# A nanobody against the NMDAR2C subunit

The target is the N-methyl-D-aspartate receptor NMDAR2C subunit from Verrucomicrobiota, possibly a single domain of it.

Target sequence: MDWYVRLSAAYSETHRYYHNQQHIFECLAEFASARCLARQPGIVDLALWFHDAVYDPRSSDNEERSAELAQRSCADAGLSQDAARTVAQLVMATKTHECTGDLDAAMMVDVDLSILGRDVDRFCEYERQIRQEYAWVPDPIFASKRAEILNRFLSRPRLFTTDWFFRKYELQARQNLELSIQNLTSSLA

Starting nanobody, numbered sequentially along the chain: QVKLQQSGGGLVQPGGSLRLSCAASESISKIDALGWYRQAPGNQRELVATILSSGKIYYADSVKGRFTISRDNAKNTVYLQMNNLEPGDTAVYYCNLLKTRGFVISPGYWGQGTQVTVSS

This is the structural model for those sequences.
Amino acid sequence: MDWYVRLSAAYSETHRYYHNQQHIFECLAEFASARCLARQPGIVDLALWFHDAVYDPRSSDNEERSAELAQRSCADAGLSQDAARTVAQLVMATKTHECTGDLDAAMMVDVDLSILGRDVDRFCEYERQIRQEYAWVPDPIFASKRAEILNRFLSRPRLFTTDWFFRKYELQARQNLELSIQNLTSSLA
Amino acid sequence: QVKLQQSGGGLVQPGGSLRLSCAASESISKIDALGWYRQAPGNQRELVATILSSGKIYYADSVKGRFTISRDNAKNTVYLQMNNLEPGDTAVYYCNLLKTRGFVISPGYWGQGTQVTVSS
Repeated sequence: MDWYVRLSAAYSETHRYYHNQQHIFECLAEFASARCLARQPGIVDLALWFHDAVYDPRSSDNEERSAELAQRSCADAGLSQDAARTVAQLVMATKTHECTGDLDAAMMVDVDLSILGRDVDRFCEYERQIRQEYAWVPDPIFASKRAEILNRFLSRPRLFTTDWFFRKYELQARQNLELSIQNLTSSLA
Repeated sequence: QVKLQQSGGGLVQPGGSLRLSCAASESISKIDALGWYRQAPGNQRELVATILSSGKIYYADSVKGRFTISRDNAKNTVYLQMNNLEPGDTAVYYCNLLKTRGFVISPGYWGQGTQVTVSS
């Protein structure tokens, strides 16, 4: 089966409120504006297409399974084993959203996090979409754990590792995260 | 890989008490949320009680004042003391240890389930 057809079906699954085709197109659009800064932009494009290919909000191995699918699909499509492995490694970089020192991995992570820096209306929509994907988590647990996760991101010196995404999104992202934490903390009161 | 072993369920008359235990195979002192859930036949699994990493405790309205969640970090065990039991408390009870990773909330670890039956 053509990997494009398989991915299109996966990203159309009804349990995906944020991690769907819109997310993939947003990531590709964000990367397109910075594409010339990547070492292997075609590899990054492929990794972006595959990075949420397997998504079950109740699973802990989504990224591993997505990386495995990416590696197999790229090899079957005629990419070298080294190129296919690189795609898989870039997909794995999205698991923790932490920089590994590699430029293309930093680009992947920054692109995946770029939603945090979007205008307030899109960010609020993203927050609602995420809440829907975590519907299985009770409200007091969700609010507490989500606020802790967002506070950990705010404790970093930088949210975005690359200069391009930092300049574009860092200020707005921090404002968005502060707003989200305030709302989550108020719901706990 | 954390494993959870539950114990303490059974059959009890209305007004009775039971204490559920959930022993973890490793330390629970750094777990993000410790909780008890229950599922009656034909219903969705619902939160009964939880202890957050902050120490804050939440109870479902239907059990507030009757149930008490507690932890013993030395024994890596979380407890649910259930007093003044009612037939509506009949369910399979599950413990859950929930962790976060990166930007996501992981499903964490679930116990095997313990049947609690309240009948006259």

All structures and binding outcomes here are computed, and none has been measured in an experiment.

## The CDR loops

Mutant 1 combines L52W in CDR2 with F103V in CDR3. Against the starting design, the predicted advantage goes to the start. One hydrophobic side chain grows and another shrinks, but neither design settles into a reliable pose, so no contacts explain the difference.

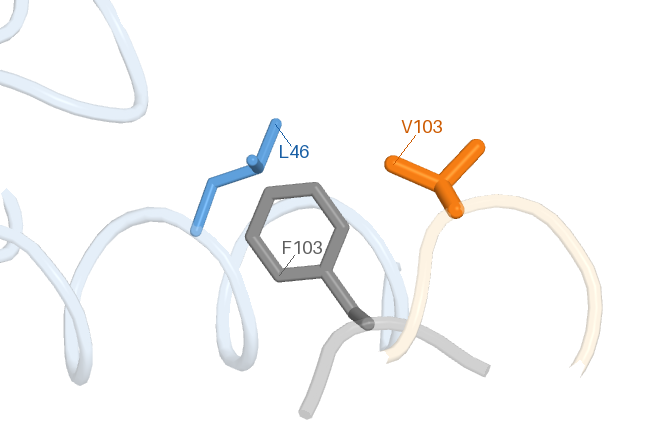
F103V near target Leu46, with the old binder laid onto the new pose, the old side chain gray, the new one orange and the target residue blue. Throughout, dashed lines are the polar contacts of just the one model drawn; only those that persist from model to model count as bonds in the text.

Mutant 2, with D32W in CDR1 and T100F in CDR3, weakens predicted binding. Two small polar side chains become bulky aromatics, and the binder's placement remains uncertain.

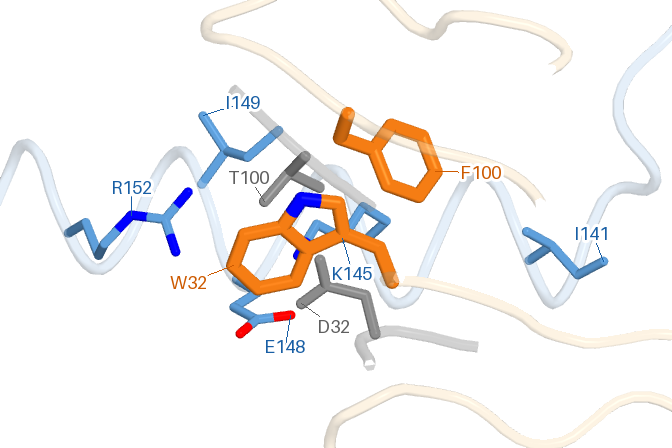
D32W and T100F with target Ile141, Lys145, Glu148, Ile149 and Arg152.

Mutant 3 carries L98V and P107L, both in CDR3, and is expected to associate less readily than the start. It shortens one aliphatic side chain and removes a proline's backbone restraint, without yielding a pose firm enough to interpret.

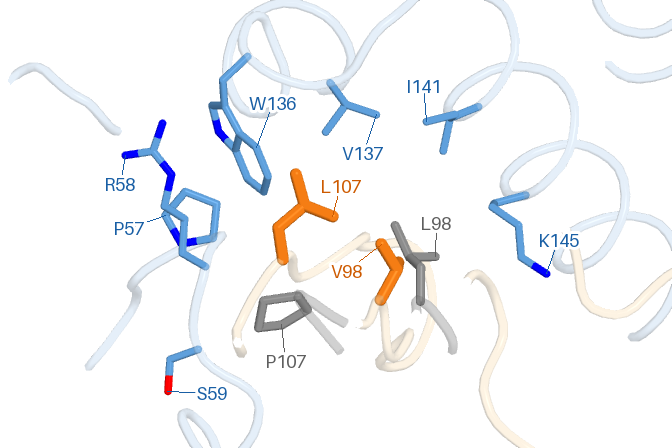
L98V and P107L with target residues including Arg58, Trp136, Ile141 and Lys145.

Mutant 4 makes S53W and Y58I in CDR2. As far as modeled binding goes, the pair is detrimental. Both positions lose a hydroxyl and the loop becomes more hydrophobic, but no definite binding site emerges.

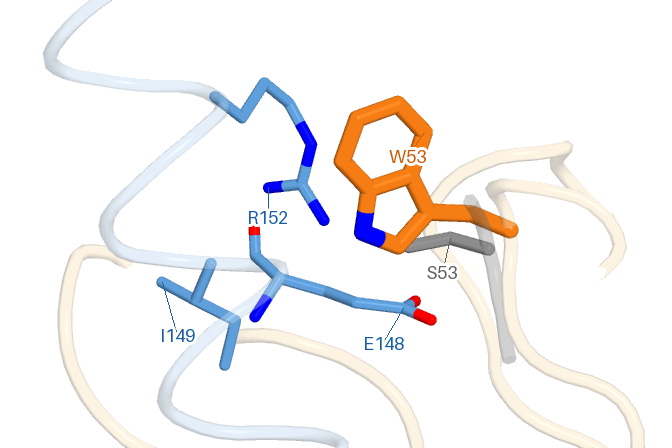
S53W with target Glu148, Ile149 and Arg152, the old binder laid onto the new pose.

Mutant 5 pairs D32P with Y58E. Put simply, it is predicted to stick less tightly than the start. CDR1 trades an acid for a rigid proline and CDR2 trades a ring for an acid, with contacts still unresolved.

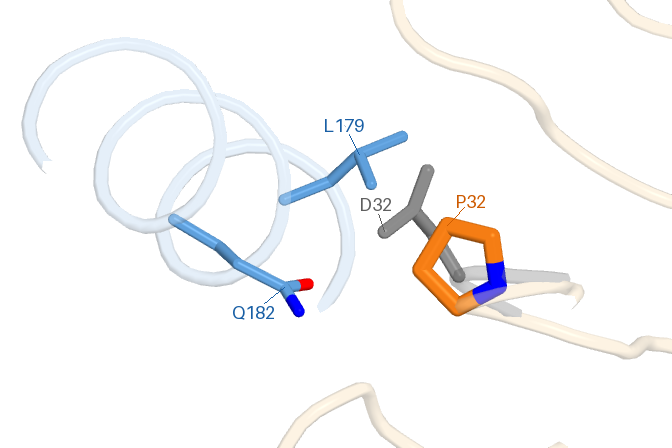
D32P with target Leu179 and Gln182, the old binder laid onto the new pose.

Mutant 6, D32Q with F103Y, may be a less potent binder than the start, according to the prediction. It removes a charge from CDR1 and adds a hydroxyl to CDR3, but the pose is too doubtful to suggest a cause. The starting sequence remains the best design so far.

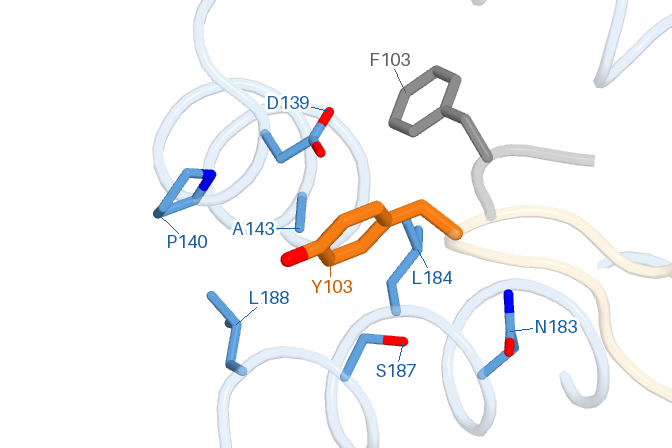
F103Y with target residues including Pro140, Leu184 and Leu188, the old binder laid onto the new pose.

Mutant 7 introduces K99R and V104R in CDR3. Against the start, the predicted advantage goes to the mutant by a wide margin. The binder now has a defined pose, in which its Arg104 hydrogen-bonds to the backbone of target Ser59. Arginine offers reach and hydrogen-bond donors that valine lacks, which may help anchor CDR3 on this polar loop. Binder Arg99 makes no lasting target contact, though an indirect contribution cannot be excluded. Both substitutions carry forward.

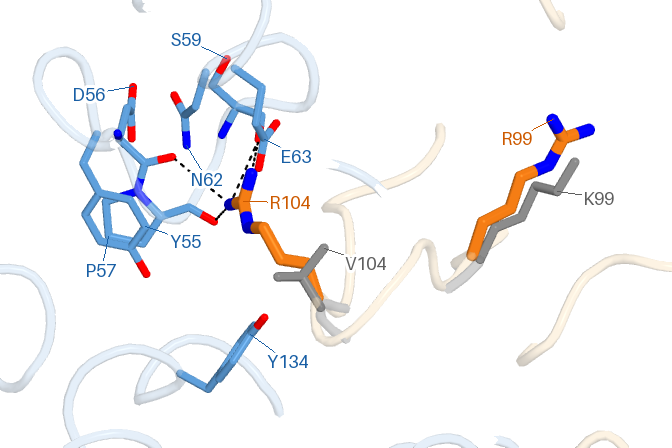
K99R and V104R with target residues including Tyr55, Ser59, Glu63 and Tyr134.

## Around target Lys145 and Tyr134

Mutant 8, with D32E in CDR1 and T100Y in CDR3, greatly weakens predicted binding. In the best design so far, binder Asp32 forms a salt bridge and a backbone hydrogen bond with target Lys145, while lying near the like-charged target Glu148. Binder Thr100 rests against target Lys145 and Ile149. The mutant has no dependable pose. Since glutamate keeps the charge and both side chains grow, crowding is a plausible cause. Both substitutions are dropped.

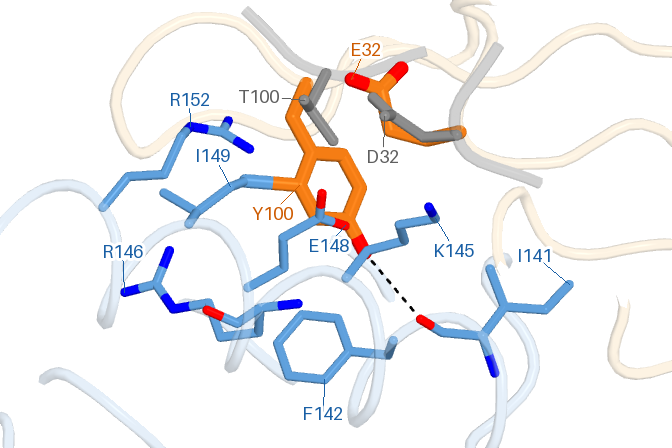
D32E and T100Y with target residues including Lys145, Glu148, Ile149 and Arg152.

Mutant 9 carries R104S and I105E in CDR3 and is expected to associate far less readily than the best design so far. Before the change, binder Ile105 lies against target Tyr134, Phe142 and Lys145, with a backbone hydrogen bond to Tyr134. Afterward, the binder cannot be placed reliably. Glutamate would bring a charge into a largely nonpolar contact, and serine may be too short to reach target Ser59 as binder Arg104 does. Either could account for the loss, and neither is kept.

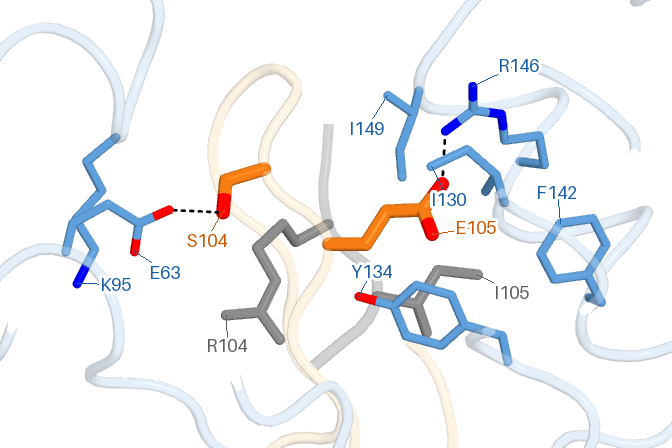
R104S and I105E with target residues including Glu63, Tyr134, Phe142 and Arg146.

Mutant 10 makes I31L and A33S in CDR1 and S54Y in CDR2. For modeled binding, the set is beneficial. Binder Ile31 has no stable partner, whereas Leu31 leans on target Glu148 and makes a backbone hydrogen bond to target Lys145. Binder Ser33 only grazes target Ile141 and Lys145, as alanine does, and position 54 has no persistent contact in either design.

Elsewhere, binder Leu98 gains packing against target Ile141, and binder Arg104 gains a salt bridge with target Glu63. Binder Tyr58 leaves target Leu188, while binder Arg101 loses both a hydrogen bond to the target Ser60 backbone and its proximity to the like-charged target Lys95. The benefit may therefore reflect a resettling of the whole interface. All three substitutions carry forward.

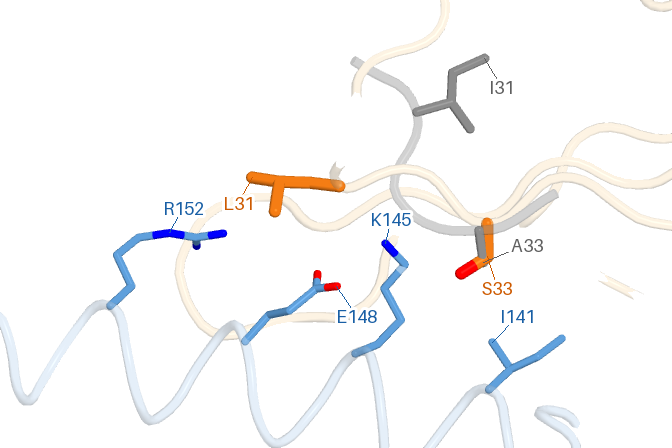
I31L and A33S with target Ile141, Lys145, Glu148 and Arg152, the old binder laid onto the new pose.

Mutant 11 pairs S33N in CDR1 with Y58R in CDR2. Put simply, it is predicted to stick much less tightly than the best design so far. Binder Asn33 presses against target Ile141 and Lys145 and hydrogen-bonds to the lysine. Binder Arg58 gives up tyrosine's contact with target Pro140, instead touching target Leu188 and bonding to its backbone. Binder Thr100 also gains contacts with target Lys145 and Arg152. These additions do not explain the loss, although burying a polar amide or removing a ring from proline could be costly. The pair is discarded.

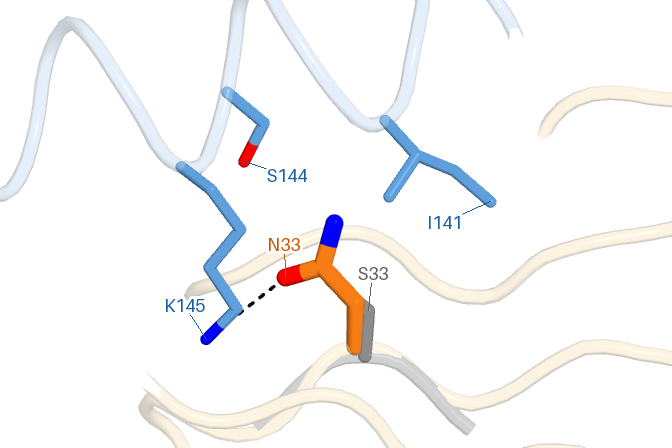
S33N with target Ile141, Ser144 and Lys145.

## The target helix at Ile149 and Phe153

Mutant 12, with I57L in CDR2 and F103Y in CDR3, may be a more potent binder than the best design so far, the prediction suggests. Binder Phe103 sits against target His97, Ile149 and Phe153. Tyr103 keeps the latter two and meets target Arg152 in place of His97. A ring with a polar tip plausibly suits a hydrophobic patch bordered by arginine.

Binder position 57 has no regular partner before or after, but binder Ser33 gains a hydrogen bond to target Lys145, and framework Leu47 reaches target Pro140. Both substitutions carry forward. F103Y is also part of the losing mutant 6, so its value may depend on the accompanying substitution or an established pose.

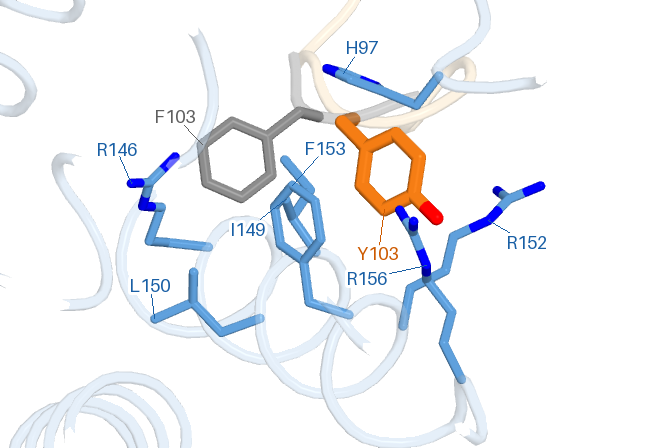
F103Y with target residues including His97, Ile149, Arg152 and Phe153.

Mutant 13 combines L31R, K56M and the reversion Y103F, one in each CDR. In predicted binding, the advantage stays with the best design so far. Binder Arg31 keeps leucine's contacts and adds a salt bridge with target Glu148, but also lies against the positive target Arg152. Binder Met56 merely brushes target Leu188, where lysine offers packing and a hydrogen bond to the backbone. Binder Phe103 exchanges target Arg152 for Leu116 and Leu150, and binder Arg101 moves up against target Lys95. Charge repulsion and the lost hydrogen bond may outweigh the new salt bridge. None of the three is kept.

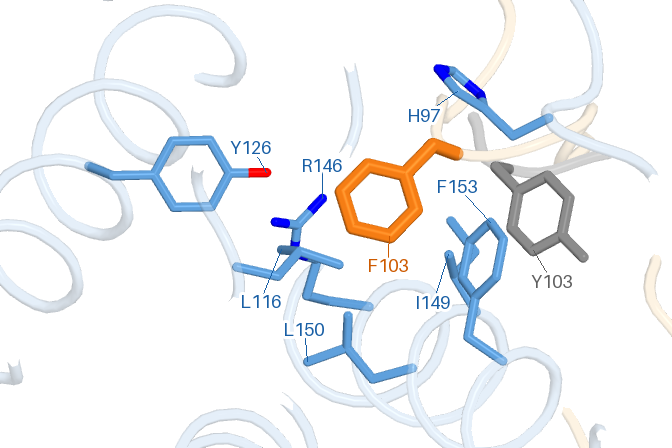
Y103F with target residues including Leu116, Ile149, Leu150 and Phe153.

## The target loops at Arg58 and Trp136

Mutant 14, with R101V and G108D in CDR3, has essentially no effect on predicted binding. Binder Gly108 only skims target Trp136, whereas Asp108 rests on that ring and forms a salt bridge with target Arg58. Binder position 101 holds no steady contact in either design. Binder Leu98 gains target Val137, while binder Leu47 loses target Pro140. Despite the complementary charges there is no net gain, and the pair is not adopted.

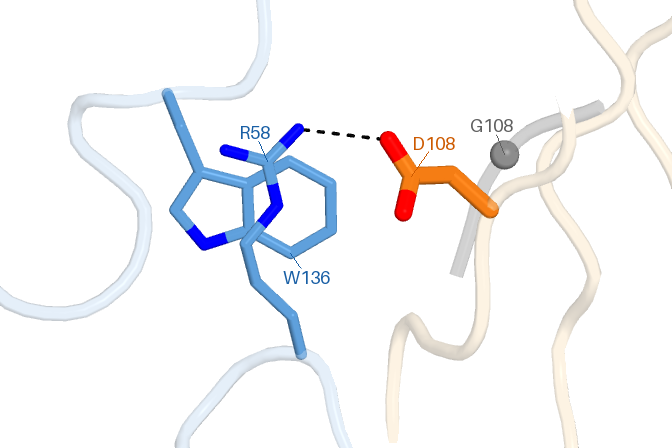
G108D with target Arg58 and Trp136.

Mutant 15 carries S106G and G108D in CDR3 and is expected to associate more readily than the best design so far. Binder Asp108 again engages target Arg58 and Trp136, while position 106 shifts its faint contact from target Trp136 to Pro57. Binder Tyr54 now lies on target Glu148, and binder Leu98 adds packing with target Val137 and a backbone hydrogen bond to target Lys145. Hydrogen bonds from binder Ser33 to target Lys145 and binder Ser53 to target Ser144 disappear, as does binder Leu47's contact with target Pro140.

Mutant 14 has the same salt bridge and only ties, so the accompanying substitution appears to matter. Glycine may give CDR3 the flexibility to seat better. S106G and G108D both carry forward.

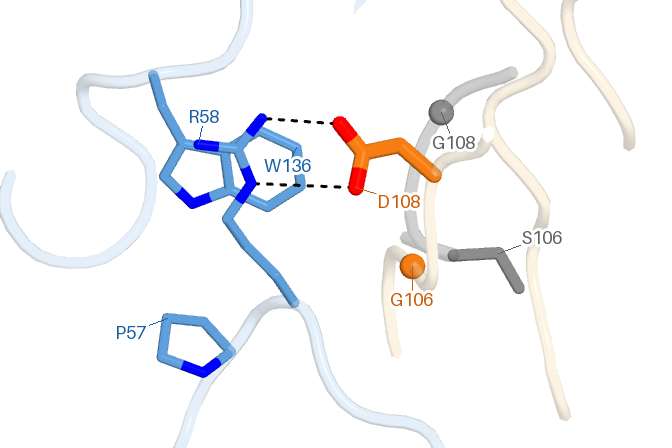
S106G and G108D with target Pro57, Arg58 and Trp136.

## The target helix from Pro140 to Lys145

Mutant 16 makes S33R in CDR1 and Y58A in CDR2. As far as modeled binding goes, the pair is severely detrimental. The binder no longer has a well-defined pose. Its Ser33 sits lightly beside target Ile141 and Lys145, where arginine would add bulk and a like charge, and alanine removes the ring that covers target Pro140. As in mutant 11, position 33 grows while Tyr58 is lost, so the two effects cannot be separated. Neither substitution is kept.

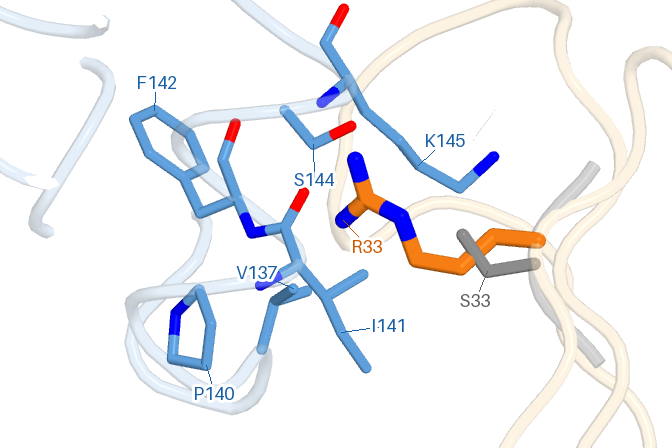
S33R with target residues including Pro140, Ile141 and Lys145, the mutant laid onto the earlier design's pose.

Mutant 17 pairs S53T in CDR2 with I105T in CDR3. Put simply, it is predicted to stick about as tightly as before. Where binder Ser53 makes only glancing contact, Thr53 hydrogen-bonds to target Ser144 and packs against target Lys145. Binder Thr105 keeps isoleucine's backbone bond and packing with target Tyr134 but loses target Phe142 and Lys145. A salt bridge from binder Arg104 to target Asp52 also goes. Gains in CDR2 may offset losses in CDR3, and the best design so far is unchanged.

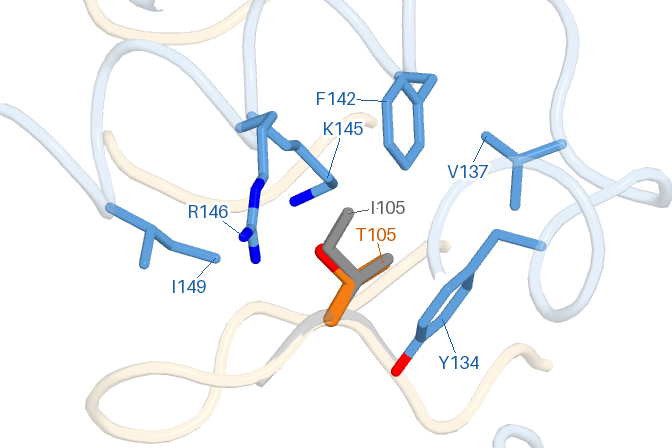
I105T with target residues including Tyr134, Val137, Phe142 and Lys145.

## Around target Ser60 and Lys95

Mutant 18, with L34M in CDR1 and R101V in CDR3, may be more potent than the best design so far, by the computed estimate. In that design, binder Arg101 touches and hydrogen-bonds to target Ser60 but sits near the positive target Lys95. Val101 gives up Ser60 and only grazes Lys95, and binder Arg104 loses its salt bridge with target Asp52. Binder position 34 has no consistent target contact as either residue.

Relief of repulsion is a plausible explanation. It would also fit the tie in mutant 14, where the replaced arginine has no steady contact with target Lys95. An indirect effect of binder Met34 remains possible, and both substitutions are kept.

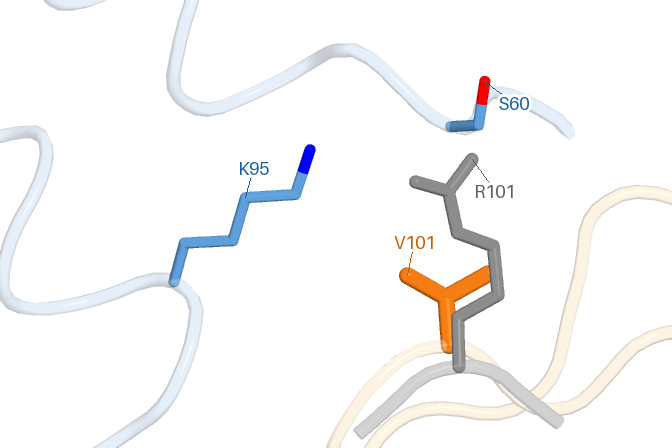
R101V with target Ser60 and Lys95.

## The whole interface

Mutant 18 is the overall best, with a confidently modeled interface and far better predicted binding than the start. It carries I31L, A33S, L34M, S54Y, I57L, K99R, R101V, F103Y, V104R, S106G and G108D.

Final sequence: QVKLQQSGGGLVQPGGSLRLSCAASESISKLDSMGWYRQAPGNQRELVATILSYGKLYYADSVKGRFTISRDNAKNTVYLQMNNLEPGDTAVYYCNLLRTVGYRIGPDYWGQGTQVTVSS

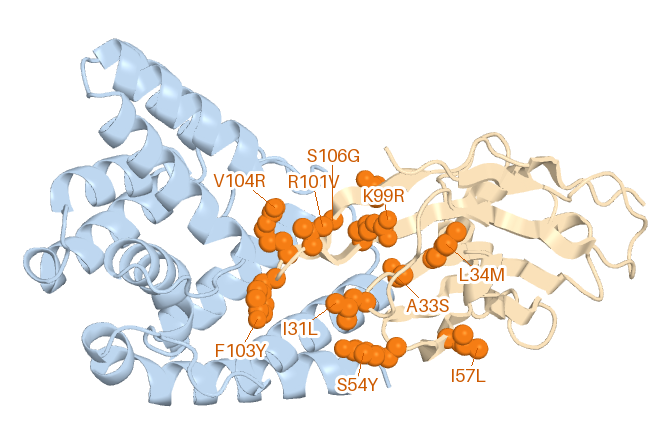
The whole final complex, with the target pale blue, the binder pale orange and the side chains that differ from the start as orange spheres.

The predictions favor a CDR3 that combines hydrophobic packing with complementary charges. An aromatic at binder position 103, here tyrosine, covers target Thr96, His97, Ile149, Arg152 and Phe153. Aliphatic binder Leu98 and Ile105 fit the surface formed by target Tyr134, Trp136, Val137, Phe142 and Lys145. Binder Arg104 pairs with target Glu63, and binder Asp108 with target Arg58, near a flexible Gly106 and a Pro107 that rests on target Ser59 and Ser60. The small binder Thr100 hydrogen-bonds to target Lys145, and the binder Gly102 backbone to target Arg152.

Outside CDR3, the favored contacts come mostly from leucines and tyrosines. Binder Leu31 and Tyr54 meet target Glu148, binder Thr50 and Leu52 meet target Ile141, and binder Tyr58 covers target Pro140. Framework Tyr37 and Leu47 lie against target Pro138.

The predictions disfavor enlarging binder positions 32 and 100, enlarging 33 while removing Tyr58, and shortening Arg104 while making 105 acidic. They also lean against positive side chains at 31 and 101, beside target Arg152 and Lys95. These preferences all come from combined substitutions, so each position's share is inferred, and an added hydrogen bond or salt bridge does not by itself ensure better predicted binding.